A binder to this HTH hxlR-type domain-containing protein faced a mixed chemical problem. The site combined nonpolar helical surface with polar and charged groups, many of them acidic. Covering nonpolar surface is generally favorable, but polar groups that lose their water need new partners.

Target sequence: MNVNTQLKNFPIDNVIQLIRKKWVVQIINDLFFGKTRFHEFKEDKPKLSNRVLSSCLKEMEDNGLIKRIVDKYDKKNVRYYLTEKGRSLNKIIYEMAIFSVDSEDYTDQTKDELKTVFKERLL

The starting binder was a 121-residue nanobody: QLQLVETGGGLVKPGGSLRLSCVVSGFIDLNSILAWVRQAPGKELEWVSSIYVGSGTTYYEDSVKGRFTISTDNAKNTLYLQMSSLKPEDTAVYYCARQVRVLGIYIVLHWGQGTQVTVSS

Predicted structure:
Amino acid sequence: MNVNTQLKNFPIDNVIQLIRKKWVVQIINDLFFGKTRFHEFKEDKPKLSNRVLSSCLKEMEDNGLIKRIVDKYDKKNVRYYLTEKGRSLNKIIYEMAIFSVDSEDYTDQTKDELKTVFKERLL
Amino acid sequence: QLQLVETGGGLVKPGGSLRLSCVVSGFIDLNSILAWVRQAPGKELEWVSSIYVGSGTTYYEDSVKGRFTISTDNAKNTLYLQMSSLKPEDTAVYYCARQVRVLGIYIVLHWGQGTQVTVSS
Repeated sequence: MNVNTQLKNFPIDNVIQLIRKKWVVQIINDLFFGKTRFHEFKEDKPKLSNRVLSSCLKEMEDNGLIKRIVDKYDKKNVRYYLTEKGRSLNKIIYEMAIFSVDSEDYTDQTKDELKTVFKERLL
Repeated sequence: QLQLVETGGGLVKPGGSLRLSCVVSGFIDLNSILAWVRQAPGKELEWVSSIYVGSGTTYYEDSVKGRFTISTDNAKNTLYLQMSSLKPEDTAVYYCARQVRVLGIYIVLHWGQGTQVTVSS
């Protein structure tokens, strides 16, 4: 029996596959902060193209992280929301945010302010 | 506690000029972004201009480019918005704000109370 046939994906690989795409974490974070519309995801990301954002949202939907809701009476009124599965990433996103805050050269006061905001929005 | 206090609003005729000030009490990290944001009556908040504290880089909303200038005076711990060629559509409450960018998003940590600018004949 080949040793390679006994190598298995570790459980963490499933999570890595969900969030590995460049914009996925940022869009999940936007959703926790109340953004729901296509243009809202783009407005603070000048390097994010329409094509890339569309692809990213489609993949997130296919992976069950978000749901796309179209207004019954206005088909141009589209909103995106976290699913229960998508919301379950909250602690992962939170710890990524805390790591980022602690890794930057902020004052202790700014670090505490940021940690409070992320705690309130994600936990 | 960092506080932001805006002054310099008032009534001005079209084509006039006005300088807004925002005095910052407390320390501001070099990673901070100071911004002017405005709200016209019955409208949503509209970003006007930002300055990156560390680099001094400035950005402007298209409708104010060439008319408004954002700056800081580090000695006075003050943010300014110099407004020229004012138009009635510039009428709004103007707020200063301190933002930081974390994980690719902008977080507003502090808002000022706002100062009213009215451009009217």

Residues are numbered sequentially along each chain, not by an antibody scheme. Every structure and effect described here was computed rather than measured. Each variant was made from, and compared with, the best design so far, called the baseline.

## Variant 1: V102I

In the binder's CDR3 loop, V102 lay against target V101, L114 and F118. When V102I was assessed, the binder was predicted to perform like the baseline. Isoleucine kept those contacts and reached target S100, suggesting room for an extra carbon but little reward for it. The change was not kept.

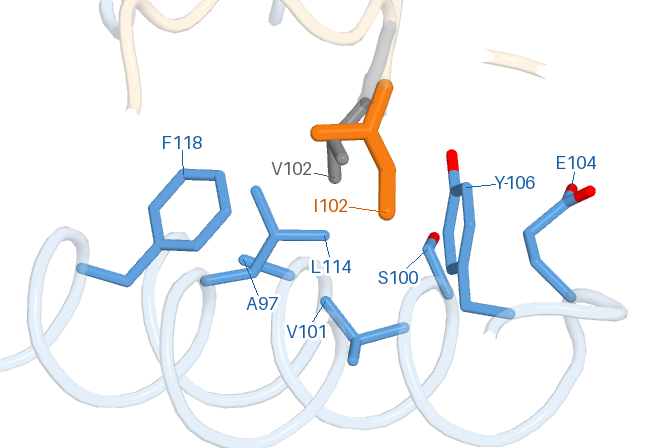
V102I, with the old side chain gray, the new one orange, and target residues including S100, V101, L114 and F118 blue. The close-ups each come from a single predicted structure, whose polar contacts are dashed; the text counts only contacts that most of the models share.

## Variant 2: N31A

N31, in CDR1, hydrogen-bonded to the backbone of target D105 and touched target Y106. N31A probably left predicted binding just as tight. Alanine retained only the Y106 contact, so the hydrogen bond appeared dispensable. The baseline stood.

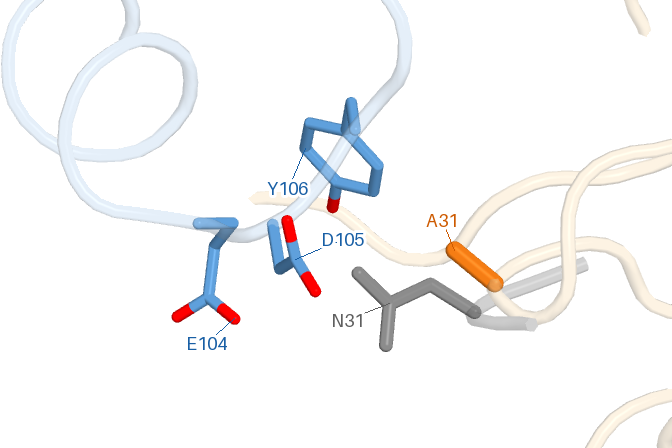
N31A beside target E104, D105 and Y106.

## Variant 3: L103M

Binder L103 rested on the helix bearing target M96 and A97. With L103M, computed binding held steady. Methionine added a contact with target S100 and a backbone hydrogen bond to target Q26, apparently for no net benefit, and leucine stayed.

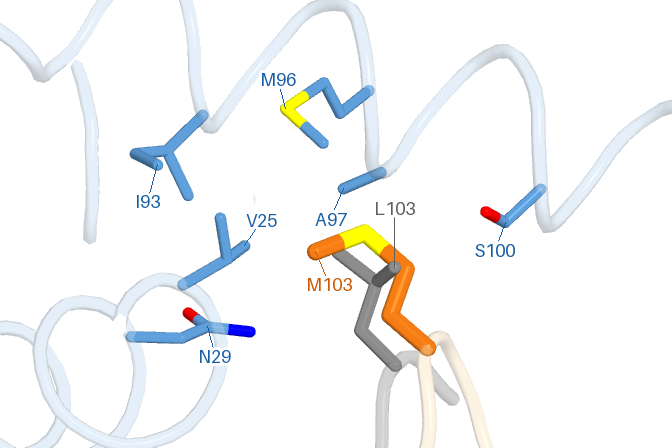
L103M near target M96, A97 and S100.

## Variant 4: I107V

Binder I107 sat in a nonpolar cluster of target F33, L114, V117 and F118. The I107V mutant was expected to bind just as the baseline did. Valine touched the same residues, which may explain the tolerance. Elsewhere, binder E44 formed salt bridges with target R37 and R79 but approached the like-charged E40, and binder D29 lost its bond to the target T107 backbone. The change was set aside.

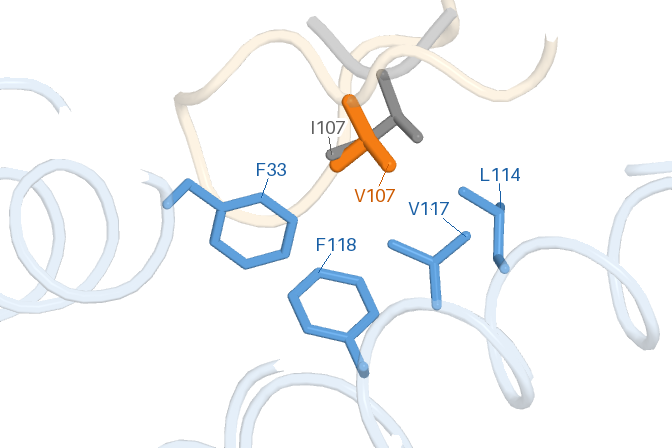
I107V among target F33, L114, V117 and F118.

## Variant 5: I105P

Binder I105 leaned on target N29 and F33. Following I105P, the binder was predicted to hold the target less tightly, and the change was dropped. No reliable pose emerged, but proline restricts the backbone and may have distorted CDR3.

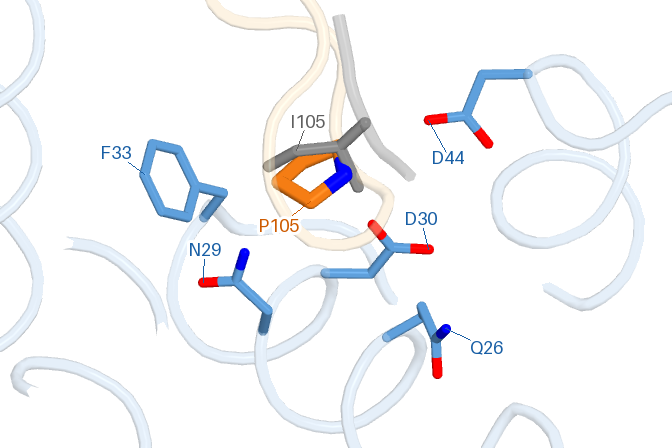
I105P near target N29, D30 and F33.

## Variant 6: I107R

This change put arginine in place of the isoleucine contacting target F33, L114, V117 and F118. The binder with I107R was expected to bind less avidly than the baseline, which was retained. Its placement was uncertain. Since valine had been tolerated, the likely problem was a long, charged side chain in nonpolar surroundings.

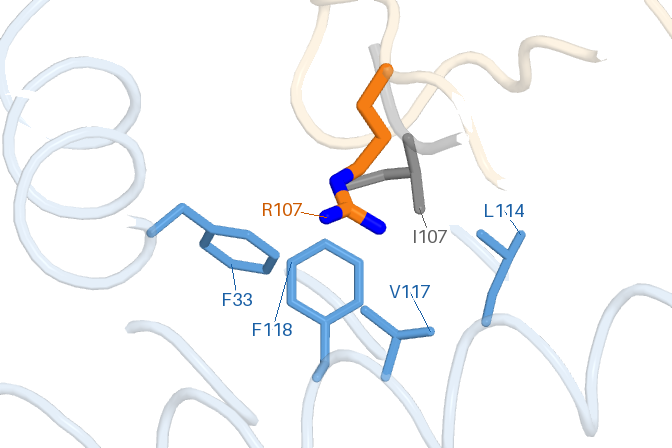
I107R with target F33, L114, V117 and F118.

## Variant 7: N31D+G104D+Y106F

Binder N31 contacted target D105 and Y106, G104 grazed target Q26, D44 and K45, and the binder's own Y106 lay against target D44. On assessment, N31D+G104D+Y106F underperformed the baseline in predicted binding and was discarded. The complex could not be modelled with confidence. The new aspartates may have been repelled by nearby target acids, but no single change could be blamed.

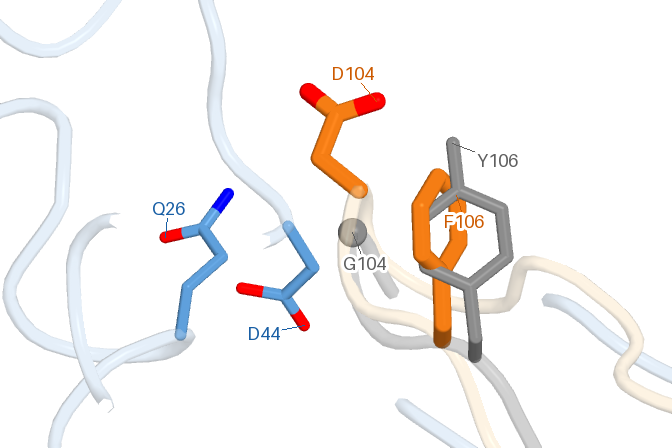
G104D and Y106F near target Q26 and D44.

## Variant 8: N31K+V100I+V102I

Binder N31 met target D105 and Y106, binder V100 touched target Y106 and L114, and V102 touched target V101, L114 and F118. Together, N31K+V100I+V102I left the binder gripping more tightly in the prediction, and this became the baseline.

K31 exchanged the D105 hydrogen bond for a salt bridge with target E104. The isoleucines kept the valines' contacts, with I100 adding target T110 and I102 adding target S100. Charge pairing and fuller packing could both have helped. V102I alone had been neutral, and the other changes were never isolated, so the credit belonged to the set.

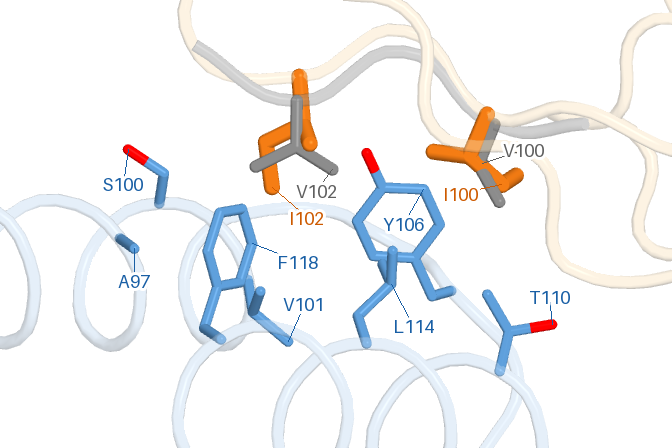
V100I and V102I with target S100, V101, Y106, T110, L114 and F118.

## Variant 9: K31P

Binder K31 paired with target E104 and rested on target Y106. The computed consequence of K31P was far weaker binding, with no dependable pose, so lysine stayed. Proline could not form the salt bridge, but because alanine had earlier replaced asparagine harmlessly, strain on the CDR1 backbone probably contributed too.

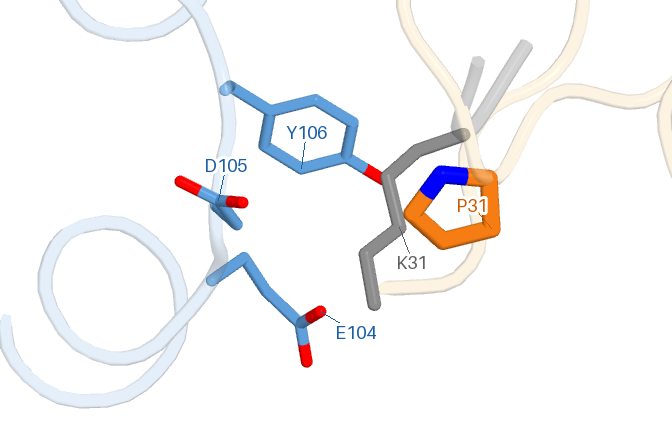
K31P beside target E104, D105 and Y106.

## Variant 10: G104T

Binder G104 made only glancing contact with target Q26, D44 and K45. The G104T mutant was expected to bind less avidly than the baseline and was not kept. Threonine hydrogen-bonded to target D30 and touched K45, while binder R101 bonded to the target D44 backbone and I105 reached D30. However, binder I102 lost target S100 and V101, and L103 lost target A97. Accommodating a side chain seemingly shifted the loop, trading helix packing for less useful contacts.

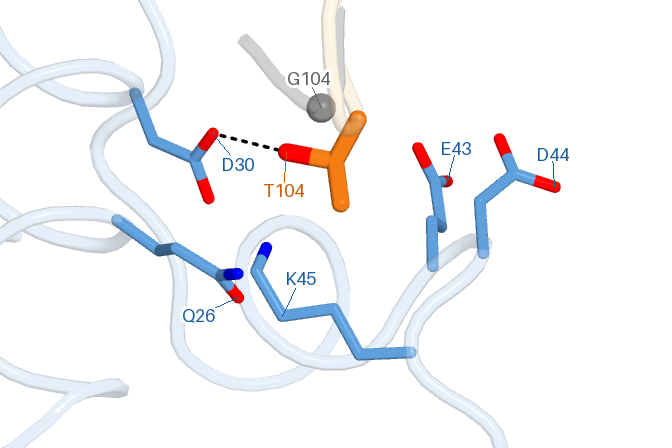
G104T near target Q26, D30, D44 and K45, with the old binder laid onto the new pose.

## Variant 11: L103M

In the current baseline, L103 touched target M96, A97 and S100. Following L103M, predicted binding tightened, and the change was carried forward. Methionine kept M96 and A97 but lost S100, while binder R101 gained a hydrogen bond to the target D44 backbone and I102 reached target Y106. The same change had been neutral in the starting design, so its flexible side chain perhaps helped the loop settle only alongside the changes adopted since.

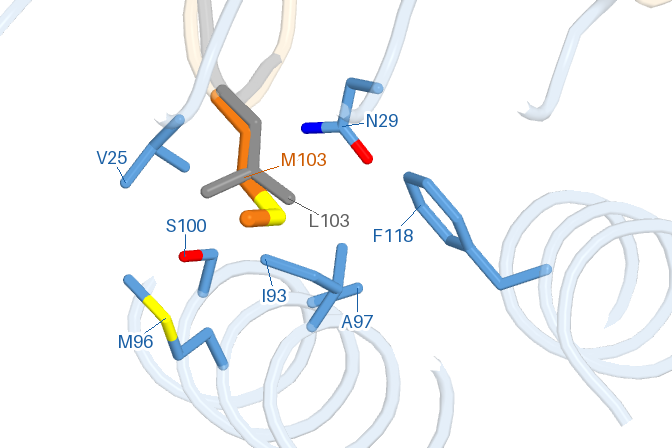
L103M near target M96, A97, S100 and F118.

## Variant 12: Y106H

The ring of binder Y106 lay against target D44. The binder with Y106H was expected to bind as avidly as the baseline. Histidine preserved that contact and added side-chain and backbone hydrogen bonds to D44, which may merely have replaced bonds to water. Tyrosine was retained.

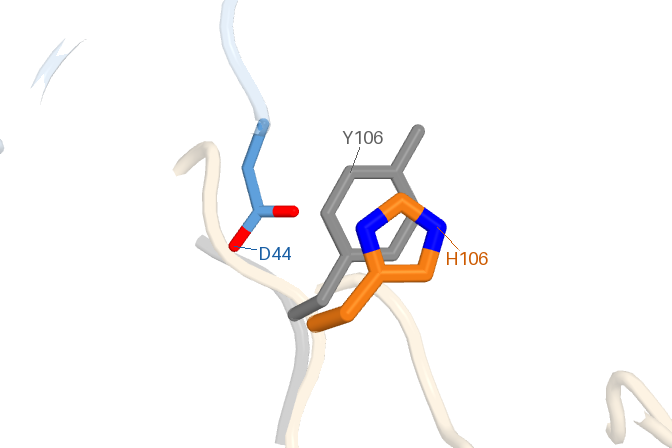
Y106H beside target D44.

## Variant 13: S55D

S55, in CDR2, had no consistent contact with the target. Assessed with S55D, the binder matched the baseline in predicted binding. Aspartate likewise found no lasting partner, presumably lying too far away to matter, and was not adopted.

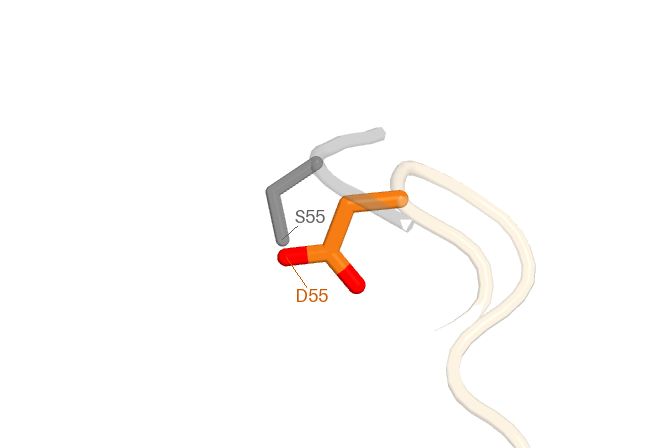
S55D, with no target residue close enough to be drawn.

## Variant 14: L109V

Binder L109 covered target E113 and L114. L109V left the modelled binding less tight, so leucine stayed. Valine touched both residues, and binder H110 gained packing against E113, so the contacts did not explain the loss. The shorter side chain may have fitted less closely.

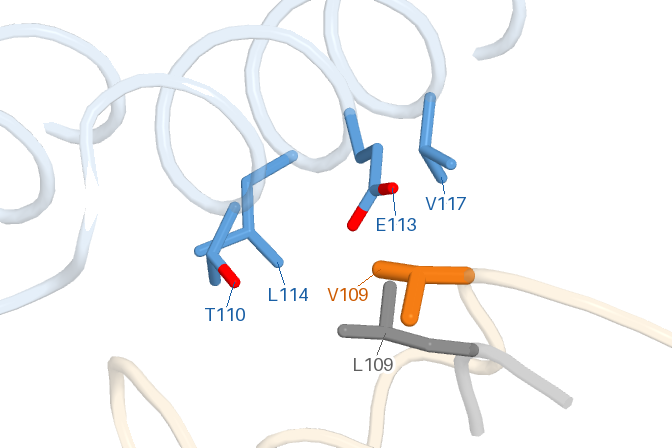
L109V with target T110, E113, L114 and V117.

## Variant 15: R101Y

Binder R101 hydrogen-bonded to the backbone of target D44. The predicted consequence of R101Y was a large improvement in binding, and the change was kept. Tyrosine maintained a hydrogen bond to that backbone and also pressed against D44. Binder G104 gained a backbone hydrogen bond to target K45, M103 reached target N29, and I105 reached target K35, although I102 lost target L114 and M103 lost target M96. The ring plausibly seated CDR3 better against the target loop than flexible arginine had.

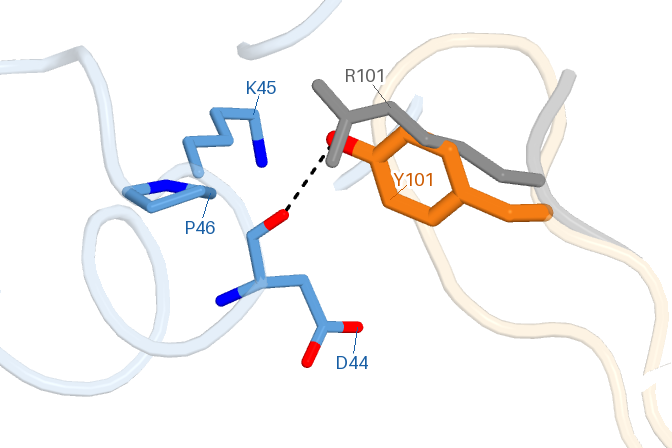
R101Y beside target D44, K45 and P46.

## What the predictions favored

The best design carried N31K+V100I+R101Y+V102I+L103M. Its interface was confidently modelled, and it was predicted to bind far better than the starting nanobody.

Final sequence: QLQLVETGGGLVKPGGSLRLSCVVSGFIDLKSILAWVRQAPGKELEWVSSIYVGSGTTYYEDSVKGRFTISTDNAKNTLYLQMSSLKPEDTAVYYCARQIYIMGIYIVLHWGQGTQVTVSS

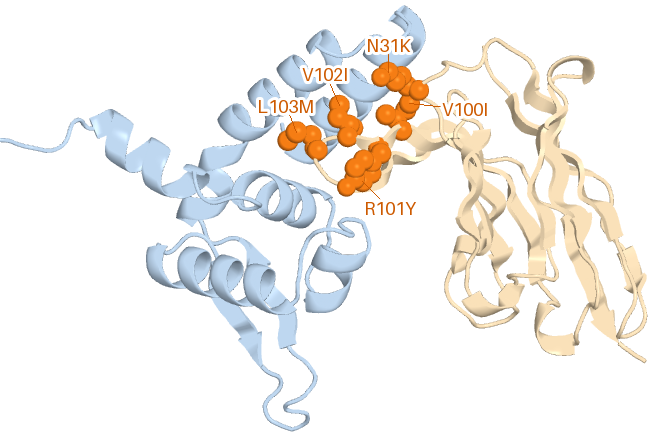
The final complex, with the target pale blue, the binder pale orange and the changed side chains as orange spheres.

The predictions favored a largely nonpolar CDR3 against the target helices: isoleucine at binder positions 100, 102 and 105, methionine at 103 in that setting, isoleucine or valine at 107, and leucine at 109. Facing target D44 and K45, they favored tyrosine at 101 and glycine at 104, while 106 accepted tyrosine or histidine. Polar contacts completed the interface, with binder K31 paired to target E104, R98 and H110 to target E113, and D29 to target T107 and T110. Of these polar positions, only 31 was varied.

The predictions disfavored proline at binder position 31 or 105, arginine at 107, threonine at 104, valine at 109, and the combination that placed aspartates near the target's acidic loops. Extra hydrogen bonds alone did not ensure better predicted binding, which seemed to depend more on how the whole of CDR3 fitted.